# A minibinder at the surface of VapC

The binder covered a mostly helical face of the bacterial tRNA(fMet)-specific endonuclease VapC, where leucine and aromatic side chains lay between loops bearing polar and charged residues. The 76-residue minibinder met this face with its N-terminal loop and its first two helices.

Target sequence: MEKIWIDANAILRFLLKDNEEFYAKAYEIMKKADSGELKLLVSPLTIAEVVWTLESFYKISKDQISDTLITFICSESVEAEERDTLILSLNSYRENNVDFIDAYIAAHAINSGNKKVFTFDKKHFSRLNVELF

Starting binder: GISERKILKMQATFVVERLAYLARNPNGNAAEFRAVRARGLELARELLEVDPAAGRELRRAIRELAEERERRLRAQ

Structure prediction before any mutation:
Amino acid sequence: MEKIWIDANAILRFLLKDNEEFYAKAYEIMKKADSGELKLLVSPLTIAEVVWTLESFYKISKDQISDTLITFICSESVEAEERDTLILSLNSYRENNVDFIDAYIAAHAINSGNKKVFTFDKKHFSRLNVELF
Amino acid sequence: GISERKILKMQATFVVERLAYLARNPNGNAAEFRAVRARGLELARELLEVDPAAGRELRRAIRELAEERERRLRAQ
């Protein structure tokens, strides 16, 4: 089984199906991953870019973005770096109506056991189960 | 694994949410609405082969959103 990294554009073309040629290529990669031929490696930075693009450009709801991406990174075909932190981030993002990056920082703080966060955005971080420094 | 059925259902949800946005904000978006609707109808055809209930649901949603868009345009 071969492991390959995928970027945000590959995920976006696959989810949106908005470019026939790029979709066909992304679909073949996803099929090979589903068959066990490939394992798809995903960076937290890639997830953040996908979230931002879907919300800001395509106006997809936080709830749908989170459901879709949690399903994706929990697939046996996908190996996401910091997977547990990403899942917590995506759940916090939709549940607390905050920016994904803030949710990710808070999730990272929680999972590291270093829960103190210095921020100028006390309103949003107070929703995220961290200690404000 | 990511099955074809699950993939098509995820894509269907994104199409519906995009069409809902365009229907609620209809001014100046006719070309985009037509393109996304056409993509959604083709997706519904694919869904009918692997999950007929989901395919019918997608067709119904697209029809309802097109009707909503028309109602909003006429109300202006």

All structures and effects described here came from computational prediction, and none was confirmed by experiment. Each candidate was made from, and compared with, the best design up to that point, called the baseline.

## The first helix

Candidate 1 combined p.Ser3Thr, p.Ile7Tyr, p.Gln11Ile and p.Tyr21Ser, and was predicted to destabilize the complex greatly. In the baseline, binder Gln11 hydrogen-bonded to target Tyr23 and the backbone of target Phe14, while binder Ile7 and Tyr21 rested against target Phe14 and Lys59, respectively. The variant could not be placed reliably and was dropped. Isoleucine cannot make glutamine's side-chain hydrogen bonds, a plausible cause, although no mutation was isolated.

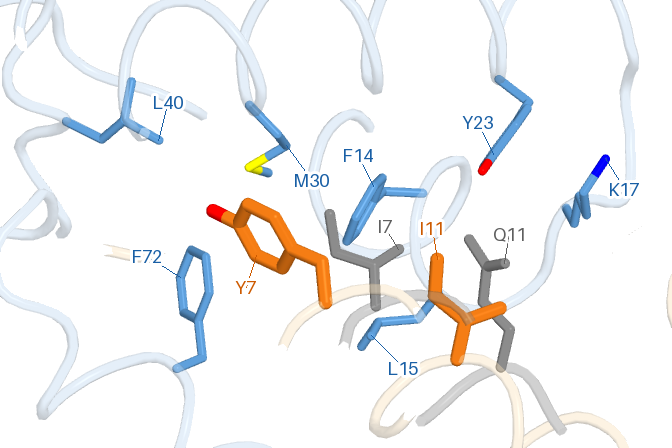
Binder p.Gln11Ile and p.Ile7Tyr near target Phe14, Leu15 and Tyr23, with old side chains in gray, new ones in orange and target residues in blue. The close-ups each come from a single predicted structure, whose polar contacts are dashed; a bond that most other predictions lack is treated as absent in the text.

Candidate 2, p.Lys6Gln, left the predicted stability essentially unchanged. Binder Lys6 had only grazed target Thr71, and glutamine found no lasting partner, suggesting that the charge mattered little. The baseline kept lysine.

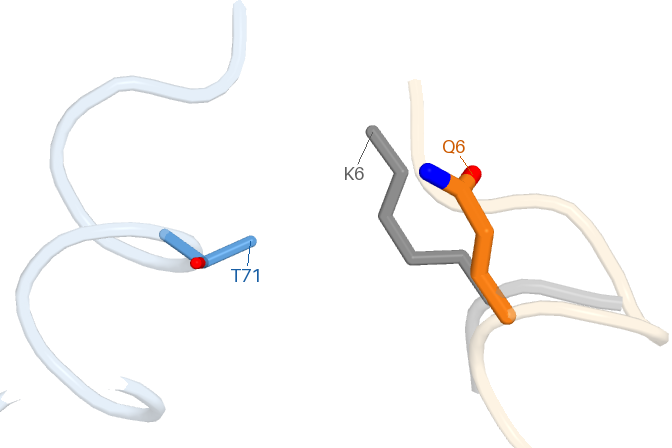
Binder p.Lys6Gln beside target Thr71.

Candidate 3 carried p.Ser3Ala, p.Glu4Arg, p.Gln11Lys and p.Glu17Phe, which together were predicted to destabilize the complex severely. Binder Ser3 and Glu4 had been peripheral, whereas Gln11 made its hydrogen bonds and Glu17 bonded to target Ser61. No dependable arrangement emerged, and the baseline stood. Replacing either hydrogen-bonding residue, or the overall shift toward positive charge, could have been responsible.

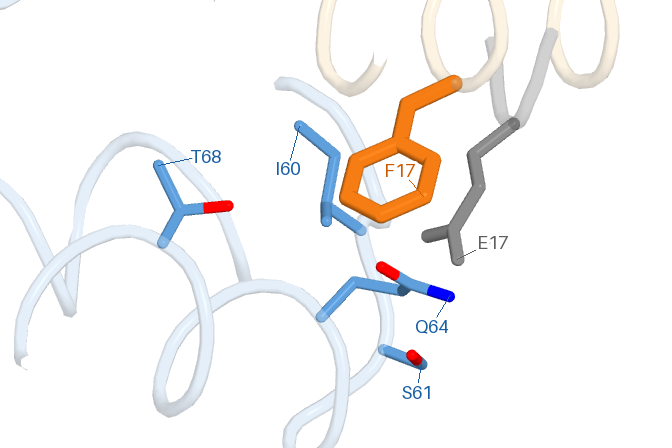
Binder p.Glu17Phe near target Ile60, Ser61, Gln64 and Thr68.

## The target's Lys17 and Ile60 loops

Candidate 4 introduced p.Arg39Ile in the second helix and was predicted to stabilize the complex greatly. Binder Arg39 had lain against target Lys17 and Asp18 and hydrogen-bonded to the Lys17 backbone. Isoleucine kept the packing without that bond. Binder Leu43 also reached target Lys17, while binder Arg18 lost its bond to the backbone of target Tyr58. Removing a positive charge beside a lysine, while still covering its aliphatic stem, may have helped. This became the baseline.

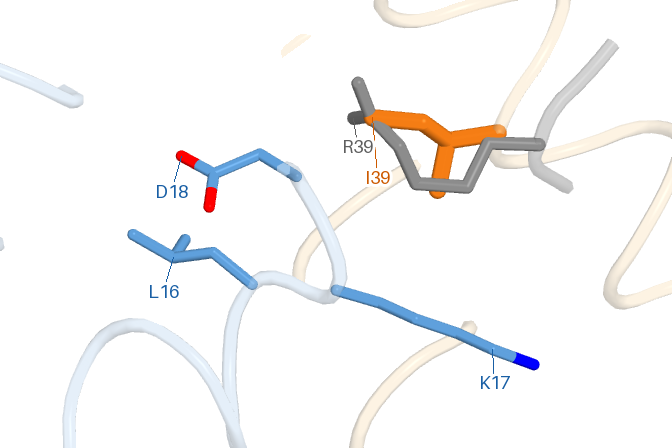
Binder p.Arg39Ile beside target Leu16, Lys17 and Asp18.

In candidate 5, p.Glu17Gly, p.Arg18Gln, p.Arg37Lys and p.Leu43Ile were predicted to destabilize the complex. Binder Gly17 gave up the bonds to target Ser61, and binder Gln18 retained target Ile60 but lost arginine's contacts with Leu16 and Tyr58. Binder position 37 stayed off the interface, and position 43 still met target Lys17. The reduced packing at position 18 was a possible cause, though not tested alone. The set was discarded.

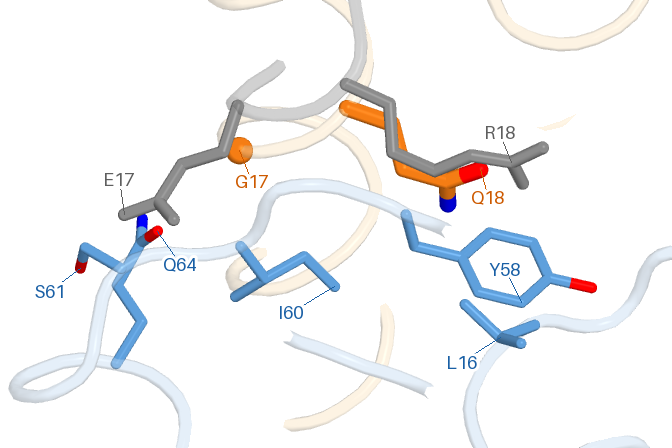
Binder p.Arg18Gln and p.Glu17Gly near target Leu16, Tyr58, Ile60 and Ser61.

Candidate 6 paired p.Ile7Tyr with p.Glu17Asp and was predicted to destabilize the complex. Binder Tyr7 still leaned on target Phe14. Binder Asp17 preserved the bonds to target Ser61 but lacked glutamate's packing against Ile60 and Gln64, and binder Leu43 slipped off target Lys17. Either the bulkier ring or the shorter acid could have carried the cost, and neither was kept.

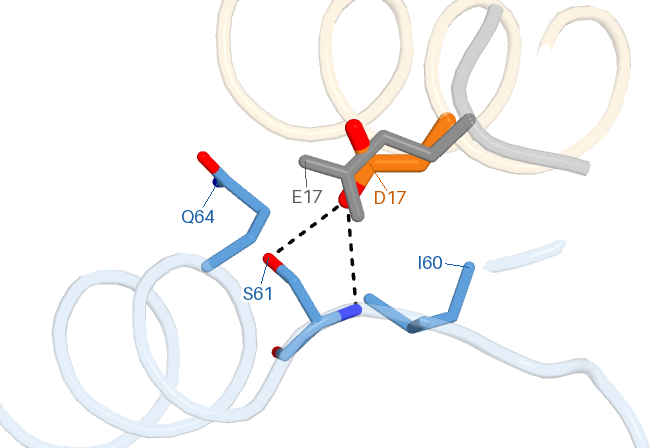
Binder p.Glu17Asp beside target Ile60, Ser61 and Gln64.

## The central hydrophobic patch and its rim

Candidate 7, with p.Phe14Leu and p.Leu43Ile, was predicted to stabilize the complex. Binder Phe14, midway along the first helix, had touched target Leu15, Leu54, Ile60, Gln64 and Thr68, whereas leucine kept only Leu15 and Ile60. Binder Ile43 stayed on target Lys17, and binder Ile2 gained packing against target Phe72. The contacts did not readily explain the gain, though a smaller side chain may have let the helix settle better. Both mutations entered the baseline.

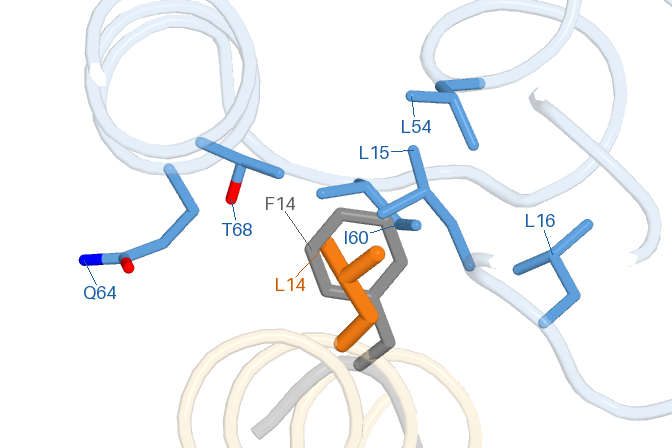
Binder p.Phe14Leu among target Leu15, Leu16, Leu54, Ile60 and Thr68.

Candidate 8 carried p.Glu17Gly alone and was predicted to stabilize the complex. The hydrogen bonds to target Ser61 disappeared, and glycine merely skimmed Lys59, Ile60 and Gln64. Elsewhere, binder Met10 gained target Leu15 and Phe72, and the backbone of binder Ile2 bonded to target Ser77. Stripping water from the carboxylate may have cost more than its hydrogen bonds repaid. Gly17 was carried forward, and the result suggested that candidate 5 had suffered from its other mutations.

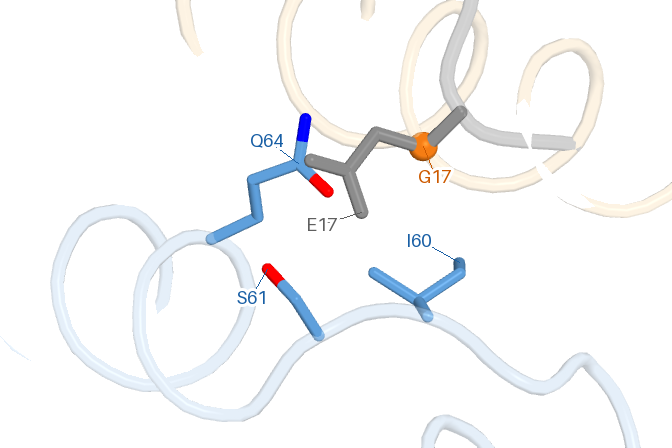
Binder p.Glu17Gly opposite target Ile60, Ser61 and Gln64.

For candidate 9, p.Ser3Thr and p.Ile39Ala, the prediction was a destabilized complex. Binder position 3 brushed target Asp34 both before and after, but Ala39 lost isoleucine's hold on target Lys17 and Asp18. A methyl group was probably too short to cover that loop, making it the likelier cause. The baseline was retained.

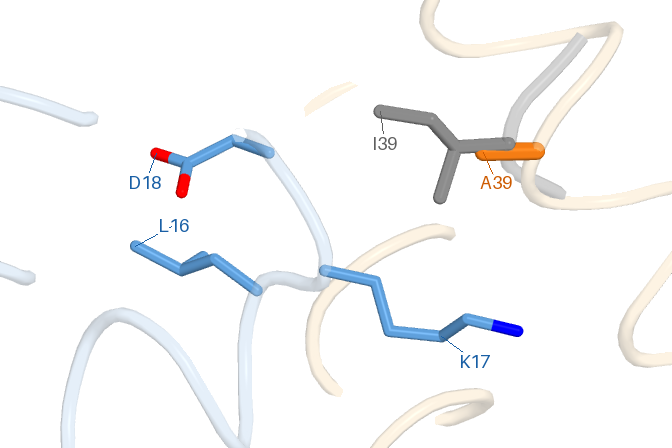
Binder p.Ile39Ala near target Leu16, Lys17 and Asp18.

Candidate 10 brought together p.Gly1Tyr, p.Ile2Met, p.Ser3Arg and p.Leu14Ala, and was predicted to destabilize the complex greatly. In the baseline, binder Ile2 lay against target Phe72, Ser75 and Ser77, and binder Leu14 by then reached target Leu15, Leu16, Leu54, Ile60 and Thr68. The variant moved on the surface: its first three residues disengaged, Ala14 met only target Leu16, and Gln11 lost its bond to target Tyr23. Two anchors had probably been weakened at once, and the candidate was set aside.

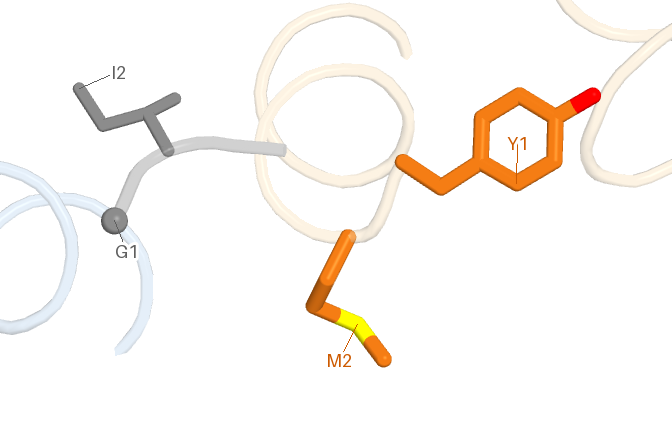
Binder p.Ile2Met and p.Gly1Tyr, with the old binder superimposed on the new pose and no target residue near enough to draw.

Candidate 11, p.Gly17Asp, was predicted to destabilize the complex sharply. Unlike glycine, aspartate bonded to target Ser61 and pressed against Ile60 and Gln64. However, binder Leu14 lost target Leu16 and Leu54, and binder Arg18 lost the bond it had regained to the backbone of target Tyr58. An acid here seemed to make local contacts at the expense of hydrophobic packing elsewhere, so glycine stayed.

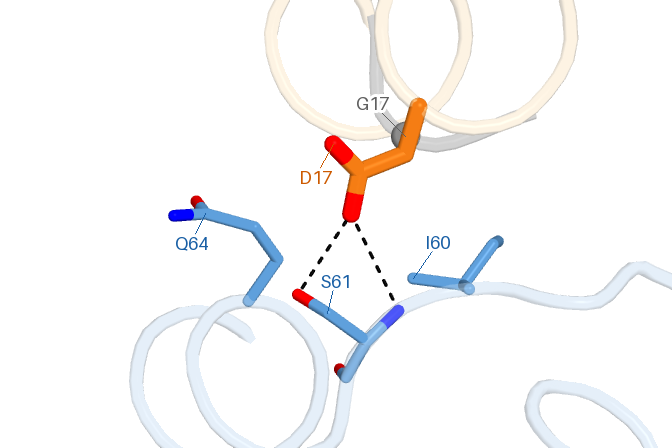
Binder p.Gly17Asp beside target Ile60, Ser61 and Gln64.

In candidate 12, p.Ile2His, p.Arg18Pro, p.Glu42Ser and p.Glu46Met were predicted to destabilize the complex severely. No trustworthy placement was found. The mutations altered the N-terminal anchor, replaced a residue lying on target Tyr58 and Ile60, and removed the salt bridges from binder Glu42 and Glu46 to target Lys17. Proline may also have distorted the first helix. These effects could not be separated, and none of the mutations was kept.

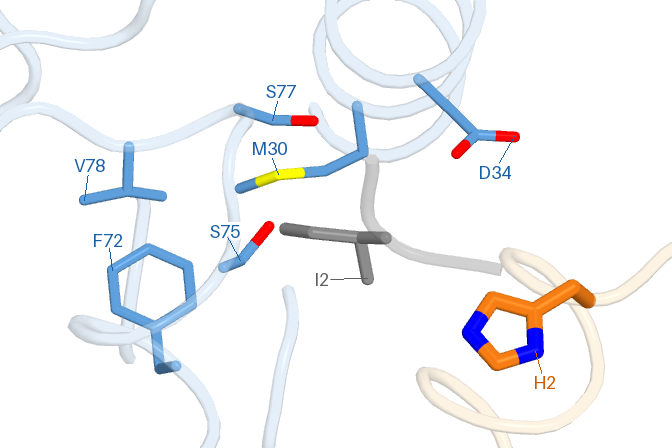
Binder p.Ile2His near target Met30, Asp34, Phe72 and Ser77, with the variant superimposed on the baseline's pose.

Candidate 13 introduced p.Gln11Phe and was predicted to destabilize the complex greatly. Binder Gln11 had fitted against target Leu15 and Lys17 while bonding to Tyr23 and the Phe14 backbone. With phenylalanine the binder had no reliable position, and the baseline stood. Together with the isoleucine and lysine variants, this suggested that the site needed a neutral amide able both to donate and to accept hydrogen bonds.

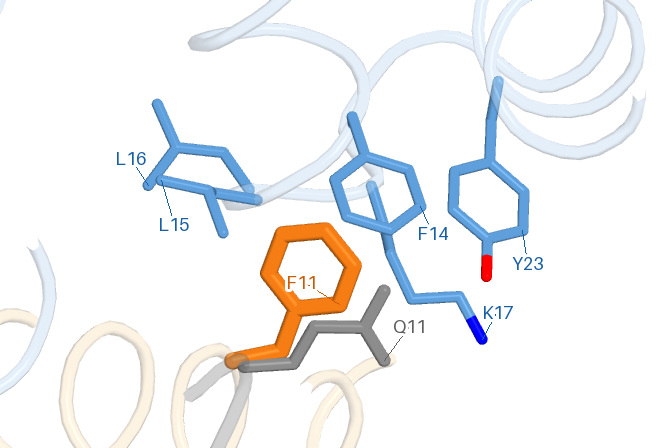
Binder p.Gln11Phe near target Phe14, Leu15 and Tyr23, with the variant superimposed on the baseline's pose.

## Around the target's Phe72

Candidate 14, p.Met10Trp, was predicted neither to stabilize nor to destabilize the complex appreciably. Tryptophan kept methionine's contacts with target Leu15, Thr68, Thr71 and Phe72, added Phe14 and hydrogen-bonded to Thr71. Meanwhile, binder Ile2 exchanged its packing against target Phe72 and Ser75 for Met30 and Asp34, and lost its bond to Ser77. Gains and losses may have cancelled, and methionine remained.

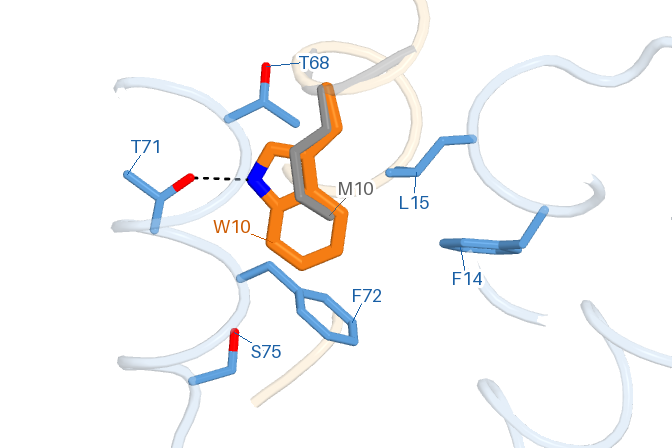
Binder p.Met10Trp among target Phe14, Leu15, Thr68, Thr71 and Phe72.

Candidate 15, p.Met10Arg, was predicted to destabilize the complex greatly. The binder could no longer be positioned with confidence, and the mutation was dropped. Since the large tryptophan had been tolerated, the likely problem was burying a charge beside target Leu15 and Phe72.

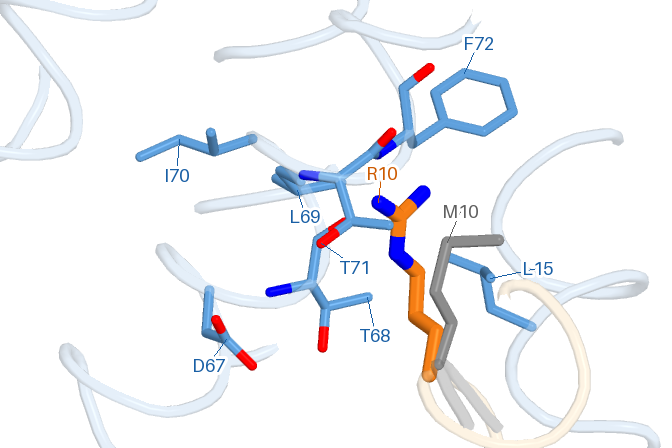
Binder p.Met10Arg near target Leu15, Thr68, Thr71 and Phe72, with the variant superimposed on the baseline's pose.

Candidate 16 combined p.Ile2Phe, p.Arg18Met, p.Ala20Gln and p.Ile39Arg, and was predicted to stabilize the complex. Binder Phe2 kept isoleucine's packing partners and added target Met30, Asp34 and Val78. Binder Met18 reached target Leu16 as well as Tyr58 and Ile60, and binder Gln20 bonded to target Gln64, where alanine had made no lasting contact. Binder Glu4 also gained a salt bridge with target Lys31.

Binder Arg39 recovered its bond to the backbone of target Lys17, while binder Ile43 lost contact there. Given candidate 4, fuller hydrophobic packing elsewhere may have outweighed a cost at position 39, but no single mutation could be credited. All four entered the baseline.

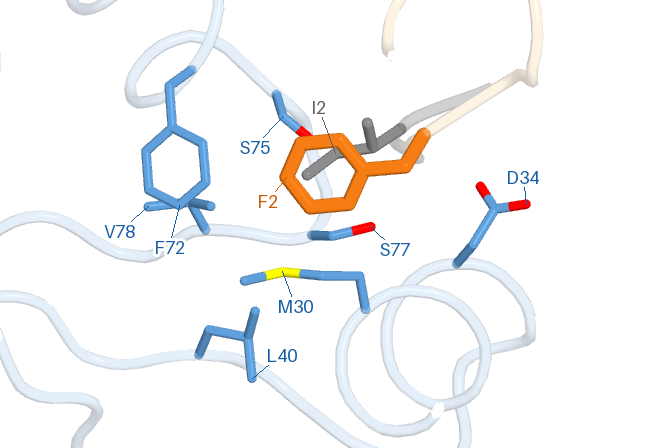
Binder p.Ile2Phe among target Met30, Asp34, Phe72, Ser75 and Val78.

## The flanks at the target's Tyr27 and Lys17

With p.Ile7Leu in the first helix, candidate 17 was predicted to destabilize the complex. Both isomers touched target Phe14 and Tyr27, but binder Glu4 lost target Tyr27 and Lys31, and binder Phe2 lost its packing against target Asp34. The different branching may have nudged the start of the helix out of place. Isoleucine was retained.

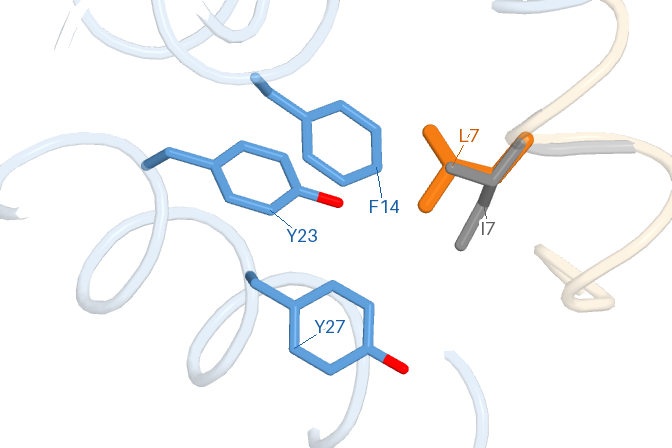
Binder p.Ile7Leu beside target Phe14, Tyr23 and Tyr27.

Candidate 18, p.Glu46Ser in the second helix, made no appreciable difference to predicted stability. Serine lost the salt bridge to target Lys17 and formed nothing in its place. That ion pair apparently contributed little, as is common where water competes for the charges. The baseline kept glutamate.

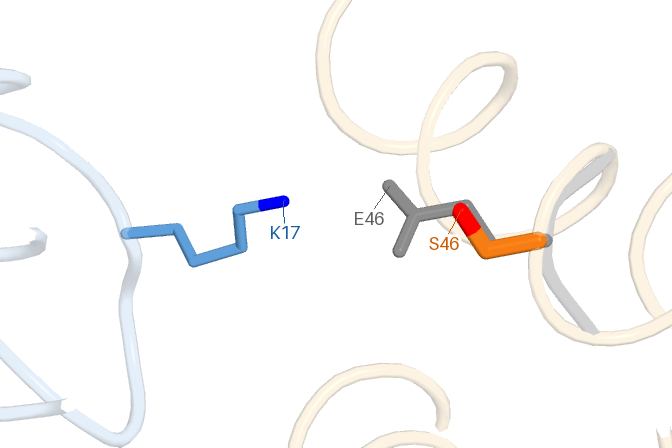
Binder p.Glu46Ser near target Lys17.

## The whole interface

Candidate 16 was the best design overall, with a confidently modelled interface and a complex predicted to be far more stable than the starting one. It carried p.Ile2Phe, p.Phe14Leu, p.Glu17Gly, p.Arg18Met, p.Ala20Gln and p.Leu43Ile, with position 39 back at arginine.

Final binder: GFSERKILKMQATLVVGMLQYLARNPNGNAAEFRAVRARGLEIARELLEVDPAAGRELRRAIRELAEERERRLRAQ

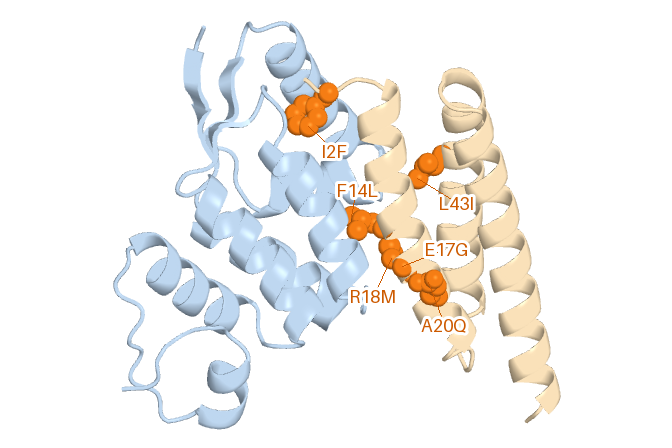
The final complex, with the target in pale blue, the binder in pale orange and side chains that differ from the start as orange spheres.

The predictions favored a hydrophobic stripe running from the binder's N-terminal loop along its first helix: Phe2, Ile7, methionine or tryptophan at 10, Leu14 and Met18. The choices at 2, 14 and 18 rested on combined mutations. Within that stripe, they favored Gln11 as the polar partner for target Tyr23 and the Phe14 backbone, and glycine over an acid at 17. At binder position 39 they favored a side chain long enough to cover target Lys17 and Asp18, with isoleucine well ahead of arginine in the only direct comparison. Binder Lys6 and Glu46 appeared replaceable.

The predictions argued against arginine at 10, replacing the amide at 11, aspartate at 17 and leucine at 7. Less directly, they also argued against alanine at 14 or 39 and proline within the first helix.